# Self-Study: Binding an Asgard-Group GTP-Binding Protein

The target is a GTP-binding protein from the Asgard group; the sequence shown may be one domain of it.

Target sequence: MSYKILEFNIAIVGPRDAGKTKLFPEIRDKKKTEREVILSEVESDVHLKLQRIHTPFDKDSIDFSEFDGIIGVYDATSIDTYEELKESLLSIKHEMEKKPLFIVGNKLNPGEPCATENTVTTDIGYNKVIFCMSEYKSRKEFEIRLRWFAADLVRRLER

Starting binder sequence: MESLKELIEKILKLVKEGDFSKAYSYLNNVDEPLGFEFFLAVYDADTLEEKIEKAKEVLKKLEQ

Co-folded model of the target and the binder:
Amino acid sequence: MSYKILEFNIAIVGPRDAGKTKLFPEIRDKKKTEREVILSEVESDVHLKLQRIHTPFDKDSIDFSEFDGIIGVYDATSIDTYEELKESLLSIKHEMEKKPLFIVGNKLNPGEPCATENTVTTDIGYNKVIFCMSEYKSRKEFEIRLRWFAADLVRRLER
Amino acid sequence: MESLKELIEKILKLVKEGDFSKAYSYLNNVDEPLGFEFFLAVYDADTLEEKIEKAKEVLKKLEQ
């Protein structure tokens, strides 16, 4: 049975060393910068075309209108990485509010996590944020939430 | 093992408290197709009041 193939351009935004490549090994291997997400519930084969963007960035040097969705990554044990991600995302709030947004608190190290979901959604001021606190030993919740992010991308095409 | 009523009440409590991520995961772990439908309906709603109403609509399907 053949699913509908859909392609979306995705910005993966976050501080250097926040663990973007641990969540998306594809961006380490320059030969293939794509994550495939199968959504059987909507009979879609979603191809996420990934571009890594380190924070801080010059908002005038990157055209965020060319991305269909944004994934933000911070180190959940480093408040400084969260604050840097937050500042950078808010600098592009106009574009950020138009698109699916998935924020991942990546727990790279032992310790108490910073910035919970309520903190992130309050700070960003956008009530349609998909959030995940992801642990390196188990990416199950991250994978589930990535499917939801992909579903939001597909759903917005139908509007 | 929780009763169906207890499960529904727990999920609605999470939505009312704004803990949407846990609400989505909880239902998804019980009934994956319904969990996906629940996510789409609740996430897409603009206000907390609308999210609660959509959650109730989807959760009714567990009672069928």
């Amino acid at each position: 049975m053949s699913y509908k193939i859909l392609e979306f351009n995705i910005a993966i935004v976050g501080p250097r060393d926040a663990g973007k490549t641990k969540l998306f090994p594809e961006i380490r291997d320059k030969k293939k910068t794509e994550r495939e997400v199968i959504l059987s519930e909507v009979e879609s084969d979603v191809h996420l075309k990934l571009q890594r963007i380190h924070t801080p960035f010059d908002k005038d040097s990157i055209d965020f209108s060319e991305f269909d969705g944004i994934i933000g990554v911070y180190d959940a044990t480093s408040i400084d990485t969260y604050e840097e991600l937050k500042e950078s995302l808010l600098s592009i709030k106009h574009e950020m509010e138009k698109k699916p947004l998935f924020i991942v608190g990546n727990k790279l190290n032992p310790g108490e996590p910073c910035a919970t979901e309520n903190t992130v959604t309050t700070d960003i001021g956008y009530n349609k944020v998909i959030f995940c606190m992801s642990e390196y030993k188990s990416r199950k919740e991250f994978e589930i939430r990535l499917r939801w992010f992909a579903a939001d991308l597909v759903r917005r095409l139908e509007r | 093992m929780e009763s169906l009523k207890e499960l529904i009440e727990k999920i609605l409590k999470l939505v009312k408290e704004g803990d949407f991520s846990k609400a989505y995961s909880y239902l998804n772990n019980v009934d994956e197709p319904l969990g996906f439908e629940f996510f789409l309906a609740v996430y897409d709603a603009d206000t907390l009041e609308e999210k609660i109403e959509k959650a109730k609509e989807v959760l009714k399907k567990l009672e069928q």

The structures and binding effects described here are all computed inferences, not observations.

## Trial 1: Asparagine in Place of Asp19

Q: Is the variant with asparagine in place of Asp19 predicted to bind the target more strongly than the incumbent, here the starting design?

A: No, it appears comparable, and the starting design remains the incumbent. Asp19 sits in a loop of the binder and makes no steady contact with the target. Asn19 makes none either. The substitution removes a negative charge, but with no settled partner on the target, that charge probably has little to lose.

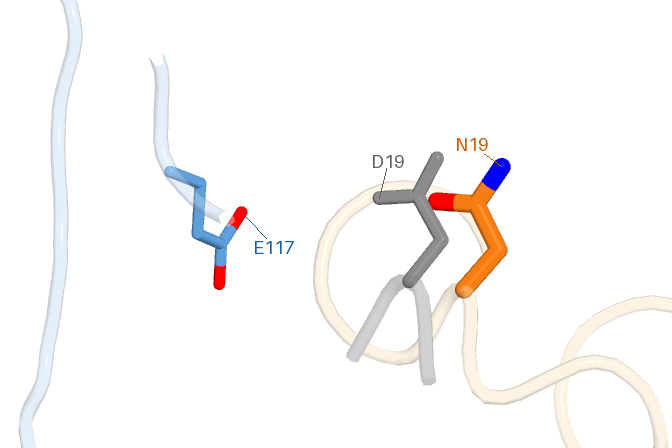
Close-up of asparagine in place of Asp19, with the old side chain in gray, the new one in orange and the target's Glu117 in blue. Throughout, dashed lines are the polar contacts of just the one model drawn; the text counts only contacts that most of the models share.

## Trial 2: Threonine in Place of Ser21, Serine in Place of Asp46

Q: Do threonine in place of Ser21 and serine in place of Asp46, made together, weaken the interaction between the binder and the target?

A: Yes, the pair is predicted to weaken it, and the incumbent stays. In the incumbent, Ser21 on the binder's second helix hydrogen-bonds to the target's Glu117 and Arg145, while Asp46, in a loop, forms a salt bridge with the target's Lys128. The variant has no dependable predicted placement, so its new contacts cannot be read. Serine at 46 has no charge to offer Lys128, which may contribute, but the two substitutions cannot be separated.

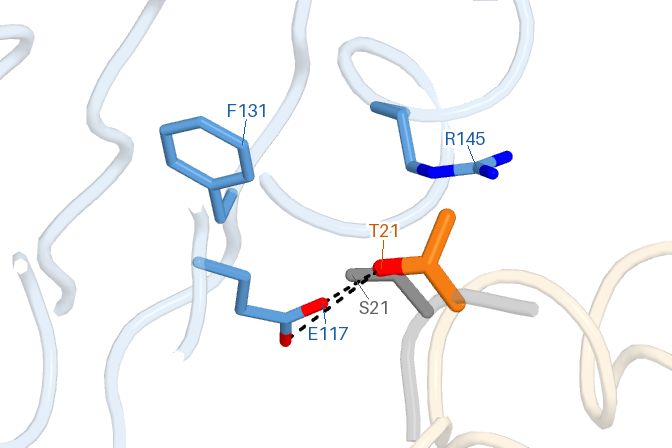
Close-up of threonine in place of Ser21, with the target's Glu117, Phe131 and Arg145.

## Trial 3: Tyrosine in Place of Phe20, Valine in Place of Phe39

Q: How would binding to the target shift if the binder took on tyrosine in place of Phe20 and valine in place of Phe39?

A: It would likely weaken, so the incumbent is kept. Phe20, on the second helix, has no steady contact with the target. Phe39, on the third helix, packs against the target's Ile130 and Trp148. Where the altered side chains would settle is not predicted with confidence. Valine is smaller than phenylalanine and lacks its ring, so it would probably cover less of that greasy surface, though the change at 20 may also matter.

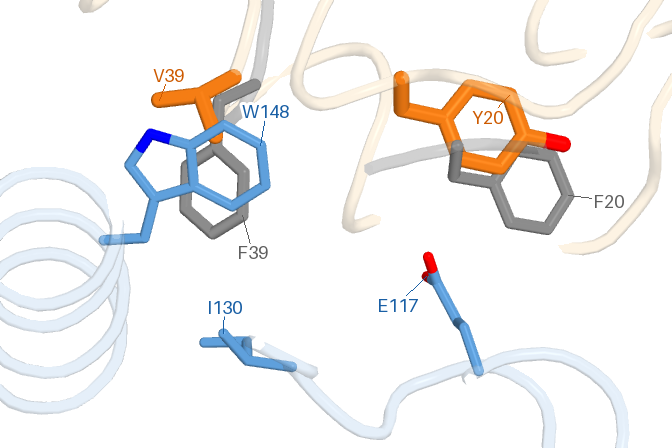
Close-up of valine in place of Phe39 and tyrosine in place of Phe20, with the target's Glu117, Ile130 and Trp148.

## Trial 4: Serine in Place of Phe36, Tyrosine in Place of Asp44

Q: Is the variant with serine in place of Phe36 and tyrosine in place of Asp44 predicted to bind the target more strongly?

A: No, it appears to bind more weakly, and the incumbent is unchanged. Both positions lie on the third helix. Phe36 packs against the target's Glu41 and Ala151. Asp44 forms salt bridges with the target's Lys128, Arg155 and Arg159, packs against Arg155, and hydrogen-bonds to Lys128 through its backbone. The variant's own contacts are too uncertain to describe. Together the substitutions remove a large greasy side chain and a negative charge facing three positive residues; either loss could be responsible.

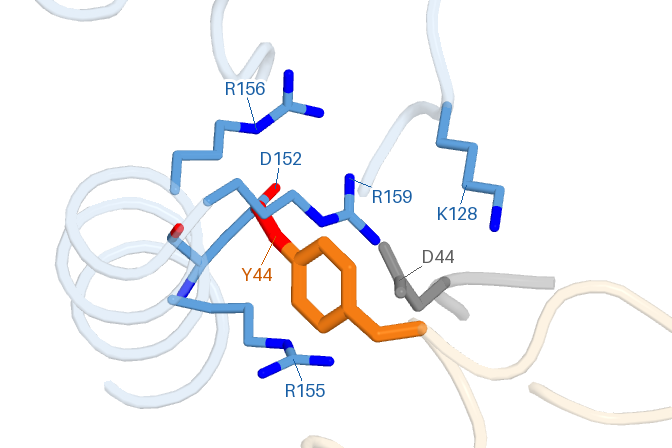
Close-up of tyrosine in place of Asp44, with the target's Lys128, Asp152, Arg155, Arg156 and Arg159.

## Trial 5: Phenylalanine in Place of Lys51

Q: Does phenylalanine in place of Lys51 weaken the interaction between the binder and the target?

A: Yes, it is predicted to weaken the interaction, and the incumbent holds. Lys51 is on the binder's fourth helix and has no steady contact with the target, so there is no lost partner to blame. Nor does the prediction give a reliable position for Phe51. The contacts leave this result unexplained.

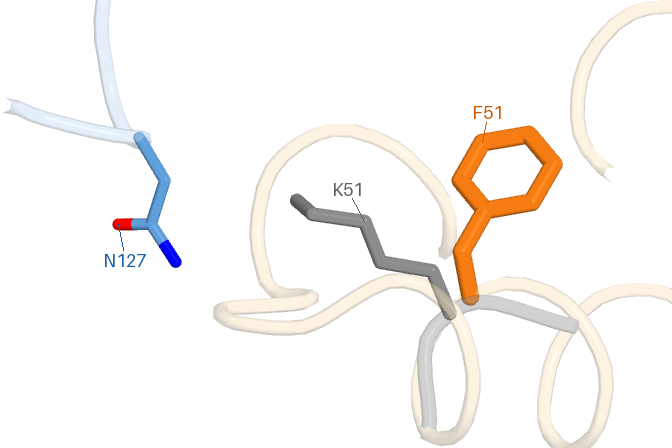
Close-up of phenylalanine in place of Lys51, with the variant laid onto the earlier design's pose beside the target's Asn127.

## Trial 6: Glutamine in Place of Glu32

Q: How would binding to the target shift if the binder took on glutamine in place of Glu32?

A: It would probably not shift, and the incumbent remains in place. Glu32, on the third helix, makes only a glancing contact with the target's Arg147, and Gln32 makes no steady contact at all. Glutamine is close in size but uncharged. Since the original charge was hardly engaged in this pose, giving it up seems to cost little.

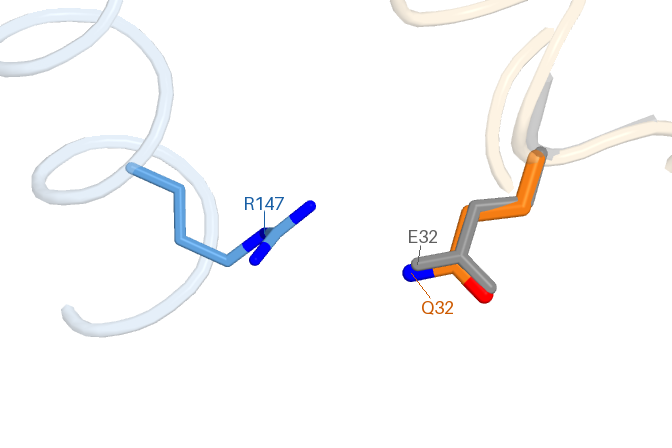
Close-up of glutamine in place of Glu32, with the target's Arg147.

## Trial 7: Histidine in Place of Phe39

Q: Is the variant with histidine in place of Phe39 predicted to bind the target more strongly?

A: No, it appears to bind more weakly, and the incumbent stands. This substitution is made alone, so the predicted loss belongs to position 39. Phe39 packs against the target's Ile130 and Trp148; no trustworthy arrangement emerges for His39. Histidine keeps an aromatic ring but a more polar one, which probably suits this greasy spot less well.

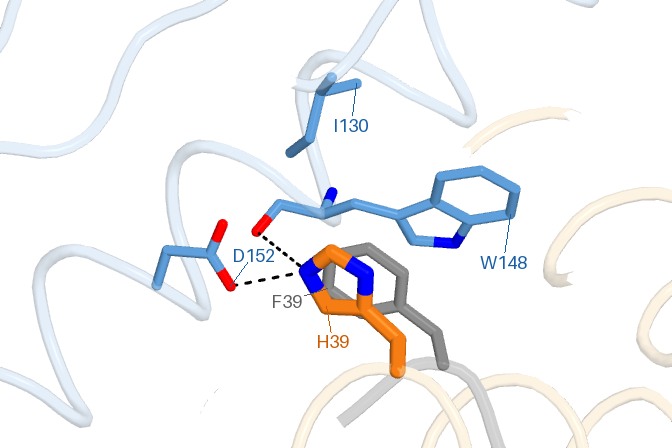
Close-up of histidine in place of Phe39, with the target's Ile130, Trp148 and Asp152.

## Trial 8: Lysine in Place of Asn29

Q: Does lysine in place of Asn29 weaken the interaction between the binder and the target?

A: No, the interaction is predicted to tighten, by a plain margin, and the Lys29 design becomes the new incumbent. Neither Asn29 nor Lys29, on the second helix, has a steady contact with the target. The differences appear elsewhere. Ser21 gains a backbone hydrogen bond to the target's Glu117, Tyr24 now packs against Arg145, and Asn28 hydrogen-bonds to Glu141. In exchange, Asp44 loses its salt bridge with Lys128 and its packing on Arg155. How lysine would bring about these shifts is not evident from the contacts.

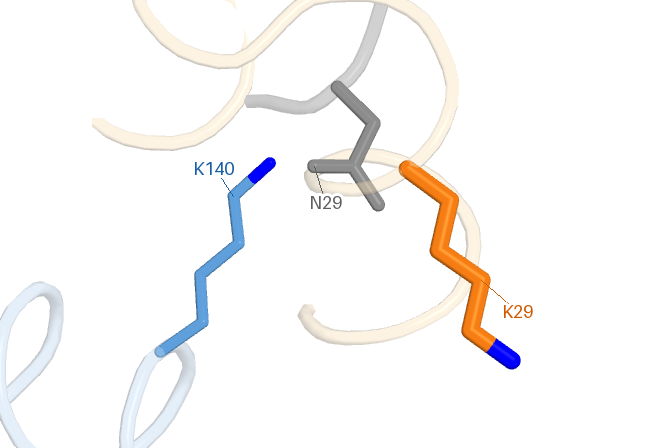
Close-up of lysine in place of Asn29, with the target's Lys140.

## Trial 9: Leucine in Place of Glu32, Phenylalanine in Place of Leu40

Q: How would binding to the target shift if the binder took on leucine in place of Glu32 and phenylalanine in place of Leu40?

A: It would probably strengthen, and by a large margin; this design becomes the new incumbent. In the Lys29 design, Glu32 packs against the target's Ile144 and forms a salt bridge with Arg147. Leu32 keeps the packing but gives up the salt bridge. Leu40, also on the third helix, packs only against Arg155, whereas Phe40 reaches Trp148, Ala151, Asp152 and Arg155. Tyr43 loses a side-chain hydrogen bond to the backbone of Lys128. The larger aromatic side chain at 40 plausibly helps by covering more of the target, but the two substitutions arrive together and the gain cannot be divided.

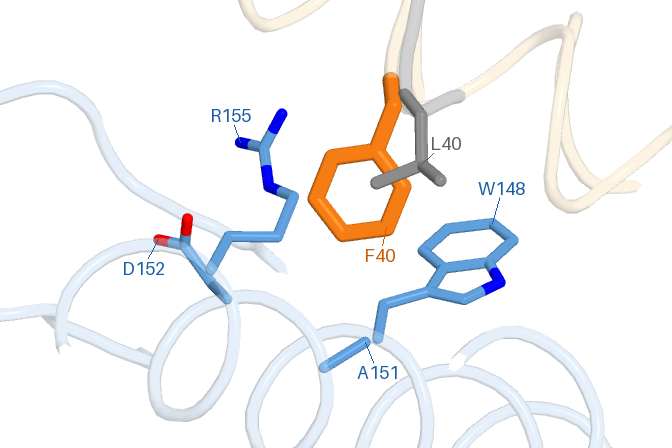
Close-up of phenylalanine in place of Leu40, with the target's Trp148, Ala151, Asp152 and Arg155.

## Trial 10: Glutamine in Place of Asn28, Leucine in Place of Phe40

Q: Is the variant with glutamine in place of Asn28 and leucine in place of Phe40 predicted to bind the target more strongly?

A: No, it appears to bind far more weakly, and the incumbent is retained. Asn28, on the second helix, hydrogen-bonds to the target's Glu141 and packs against Ile144 and Trp148. Phe40 packs against Trp148, Ala151, Asp152 and Arg155. No firm contacts can be assigned to the replacements. Glutamine is longer than asparagine and leucine lacks a ring, so either could disturb the packing, but their shares remain unknown.

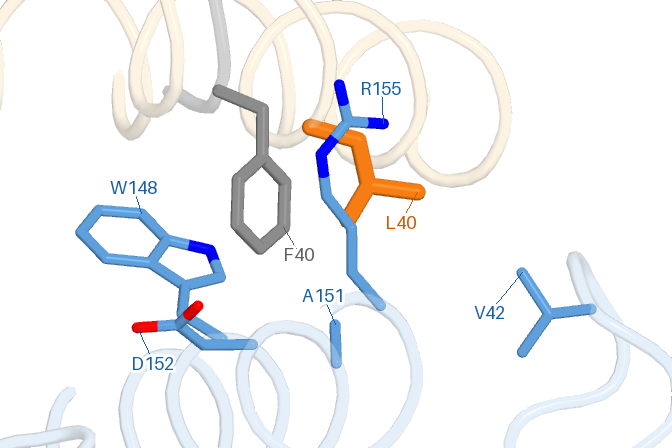
Close-up of leucine in place of Phe40, with the target's Val42, Trp148, Ala151, Asp152 and Arg155.

## Trial 11: Aspartate in Place of Ser25

Q: Does aspartate in place of Ser25 weaken the interaction between the binder and the target?

A: No, the interaction is predicted to be essentially unaffected, and the incumbent stays. Ser25, on the second helix, hydrogen-bonds to the target's Arg145. Asp25 forms a salt bridge with that arginine but also sits near Glu141, which carries the same negative charge. Nearby, Ser21 gains a hydrogen bond to Glu117 and loses one to Arg145, Tyr24 no longer packs against Arg145, and Asn28 loses its hydrogen bond to Glu141. The new attraction is probably offset by the repulsion and these losses.

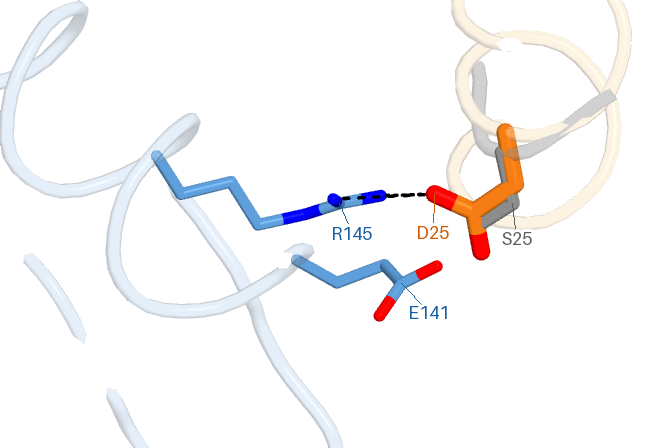
Close-up of aspartate in place of Ser25, with the target's Glu141 and Arg145.

## Trial 12: Arginine in Place of Tyr24

Q: How would binding to the target shift if the binder took on arginine in place of Tyr24?

A: It would likely weaken, and severely, so the incumbent is kept. Tyr24, on the second helix, packs against the target's Arg145 and Trp148. For Arg24, the predicted position is too unsure to interpret. Arginine has no aromatic ring and would bring a positive charge towards the already positive Arg145, a likely reason for the drop. As the only substitution, it ties the predicted loss to position 24.

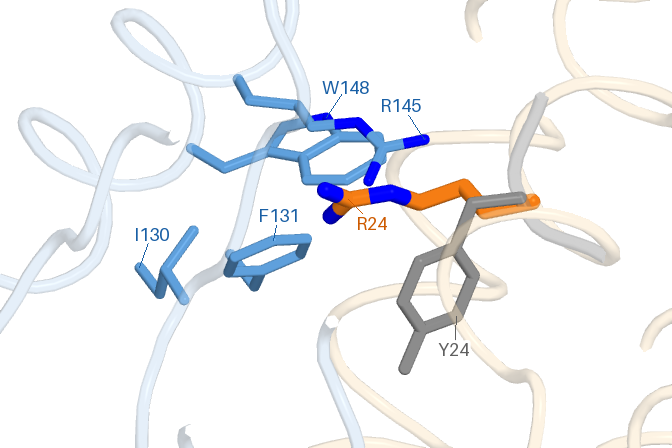
Close-up of arginine in place of Tyr24, with the variant laid onto the earlier design's pose beside the target's Ile130, Phe131, Arg145 and Trp148.

## Trial 13: Phenylalanine in Place of Asn28, Leucine in Place of Phe40

Q: Is the variant with phenylalanine in place of Asn28 and leucine in place of Phe40 predicted to bind the target more strongly?

A: No, it appears to bind far more weakly, and the incumbent remains. Asn28's hydrogen bond to the target's Glu141 and its packing on Ile144 and Trp148 are at stake, as is Phe40's packing on Trp148, Ala151, Asp152 and Arg155. The variant's interface is not resolved with any certainty. Phenylalanine cannot hydrogen-bond to Glu141 through its side chain, and leucine at 40 is again the smaller, ringless choice. Which matters more is left open.

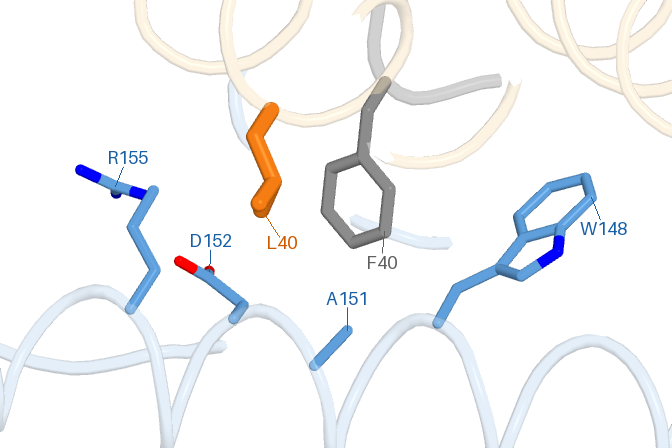
Close-up of leucine in place of Phe40, with the target's Trp148, Ala151, Asp152 and Arg155.

## Trial 14: Tyrosine in Place of Phe20, Leucine in Place of Ser21

Q: Do tyrosine in place of Phe20 and leucine in place of Ser21 weaken the interaction between the binder and the target?

A: Yes, they are predicted to weaken it greatly, and the incumbent holds. Phe20 only grazes the target's Glu117. Ser21 does more: its backbone hydrogen-bonds to Glu117 and Arg145, and its side chain to Arg145. The replacements have no position that can be relied on. Leucine's side chain cannot hydrogen-bond, so the link to Arg145 would probably be lost, although the change at 20 may share the blame.

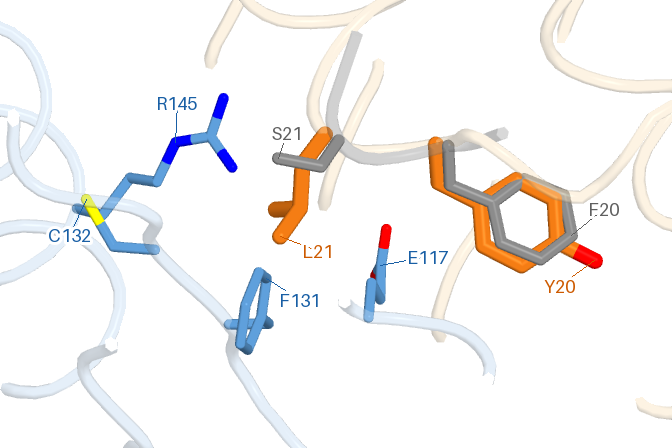
Close-up of leucine in place of Ser21 and tyrosine in place of Phe20, with the variant laid onto the earlier design's pose beside the target's Glu117, Phe131, Cys132 and Arg145.

## Trial 15: Threonine in Place of Ser21, Tyrosine in Place of Phe39

Q: How would binding to the target shift if the binder took on threonine in place of Ser21 and tyrosine in place of Phe39?

A: It would likely weaken by a large margin, and the incumbent is unchanged. Ser21 holds its hydrogen bonds to the target's Glu117 and Arg145, and Phe39 its packing on Ile130 and Trp148. What replaces them cannot be said with confidence. Threonine keeps the hydroxyl but adds bulk, while tyrosine adds a polar hydroxyl to a ring that faces greasy residues. Either may be poorly tolerated; the trial does not tell them apart.

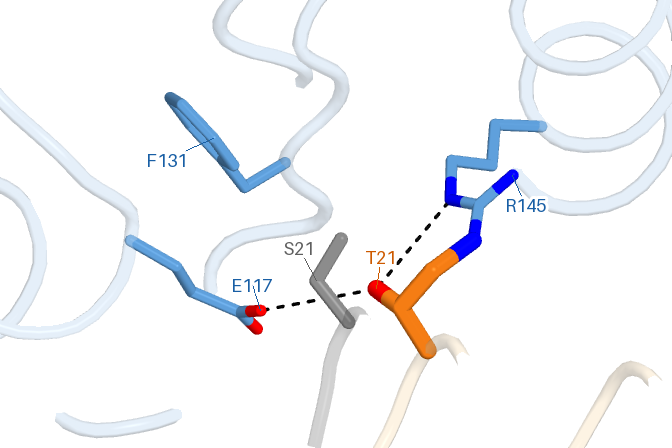
Close-up of threonine in place of Ser21, with the target's Glu117, Phe131 and Arg145.

## Trial 16: Tyrosine in Place of Phe39, Asparagine in Place of Asp44

Q: Is the variant with tyrosine in place of Phe39 and asparagine in place of Asp44 predicted to bind the target more strongly?

A: No, it appears to bind far more weakly, and the incumbent stays. Phe39 packs against the target's Ile130 and Trp148. Asp44 forms a salt bridge with Arg155 and a backbone hydrogen bond to Lys128. The new side chains have no clear predicted contacts. Asparagine lacks the negative charge that pairs with Arg155, a plausible part of the loss, but tyrosine at 39 changes at the same time.

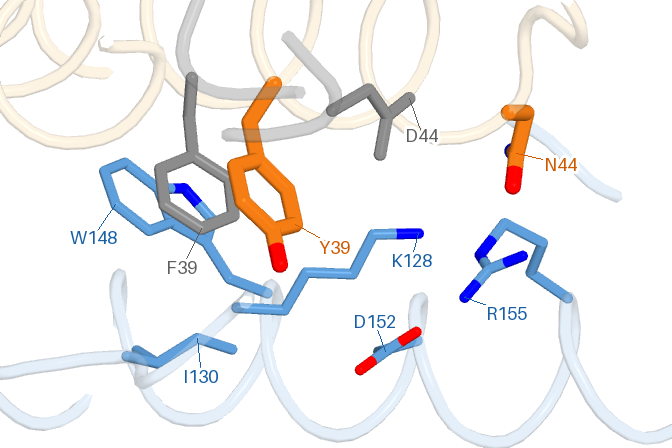
Close-up of tyrosine in place of Phe39 and asparagine in place of Asp44, with the target's Lys128, Ile130, Trp148, Asp152 and Arg155.

## The Best Design and What This Target Wants

The overall best is the design from Trial 9, carrying Lys29, Leu32 and Phe40. It is predicted to bind far more strongly than the starting design.

Final binder sequence: MESLKELIEKILKLVKEGDFSKAYSYLNKVDLPLGFEFFFAVYDADTLEEKIEKAKEVLKKLEQ

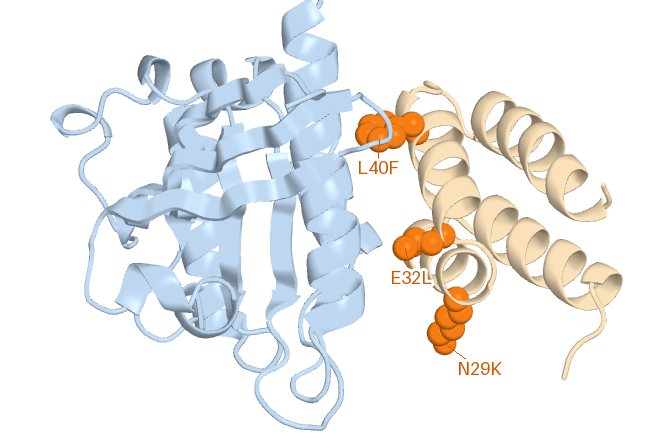
The whole final complex, with the target in pale blue, the binder in pale orange and the side chains that differ from the start as orange spheres.

The predictions favor a greasy, largely aromatic binder face against the target's Trp148, Ala151, Ile144 and Ile130. Position 39 appears to want phenylalanine: histidine alone is predicted to weaken binding, and valine and tyrosine do no better in combinations. Position 24 favors tyrosine over arginine, which is best avoided beside Arg145. Phenylalanine at 40 looks valuable, and leucine at 32 is compatible with the best design, but neither is tested alone. Phenylalanine at 36 also packs here, with its replacement tried only in a pair.

Around that face, polar and charged side chains need matching partners. Keeping a small serine at 21 and asparagine at 28 is the cautious choice, since every replacement there accompanies a predicted loss, though always alongside another change. Position 25 accepts serine or aspartate about equally. Negative charge at 44 and 46 suits the target's Arg155 and Lys128, respectively; removing it coincides with weaker predictions, again only in pairs.

Contacts are not the whole story. Lysine at 29 is favored and phenylalanine at 51 disfavored, yet neither position steadily touches the target. The predictions therefore favor protecting the aromatic core, matching charges at its edge, and treating even distant substitutions with care.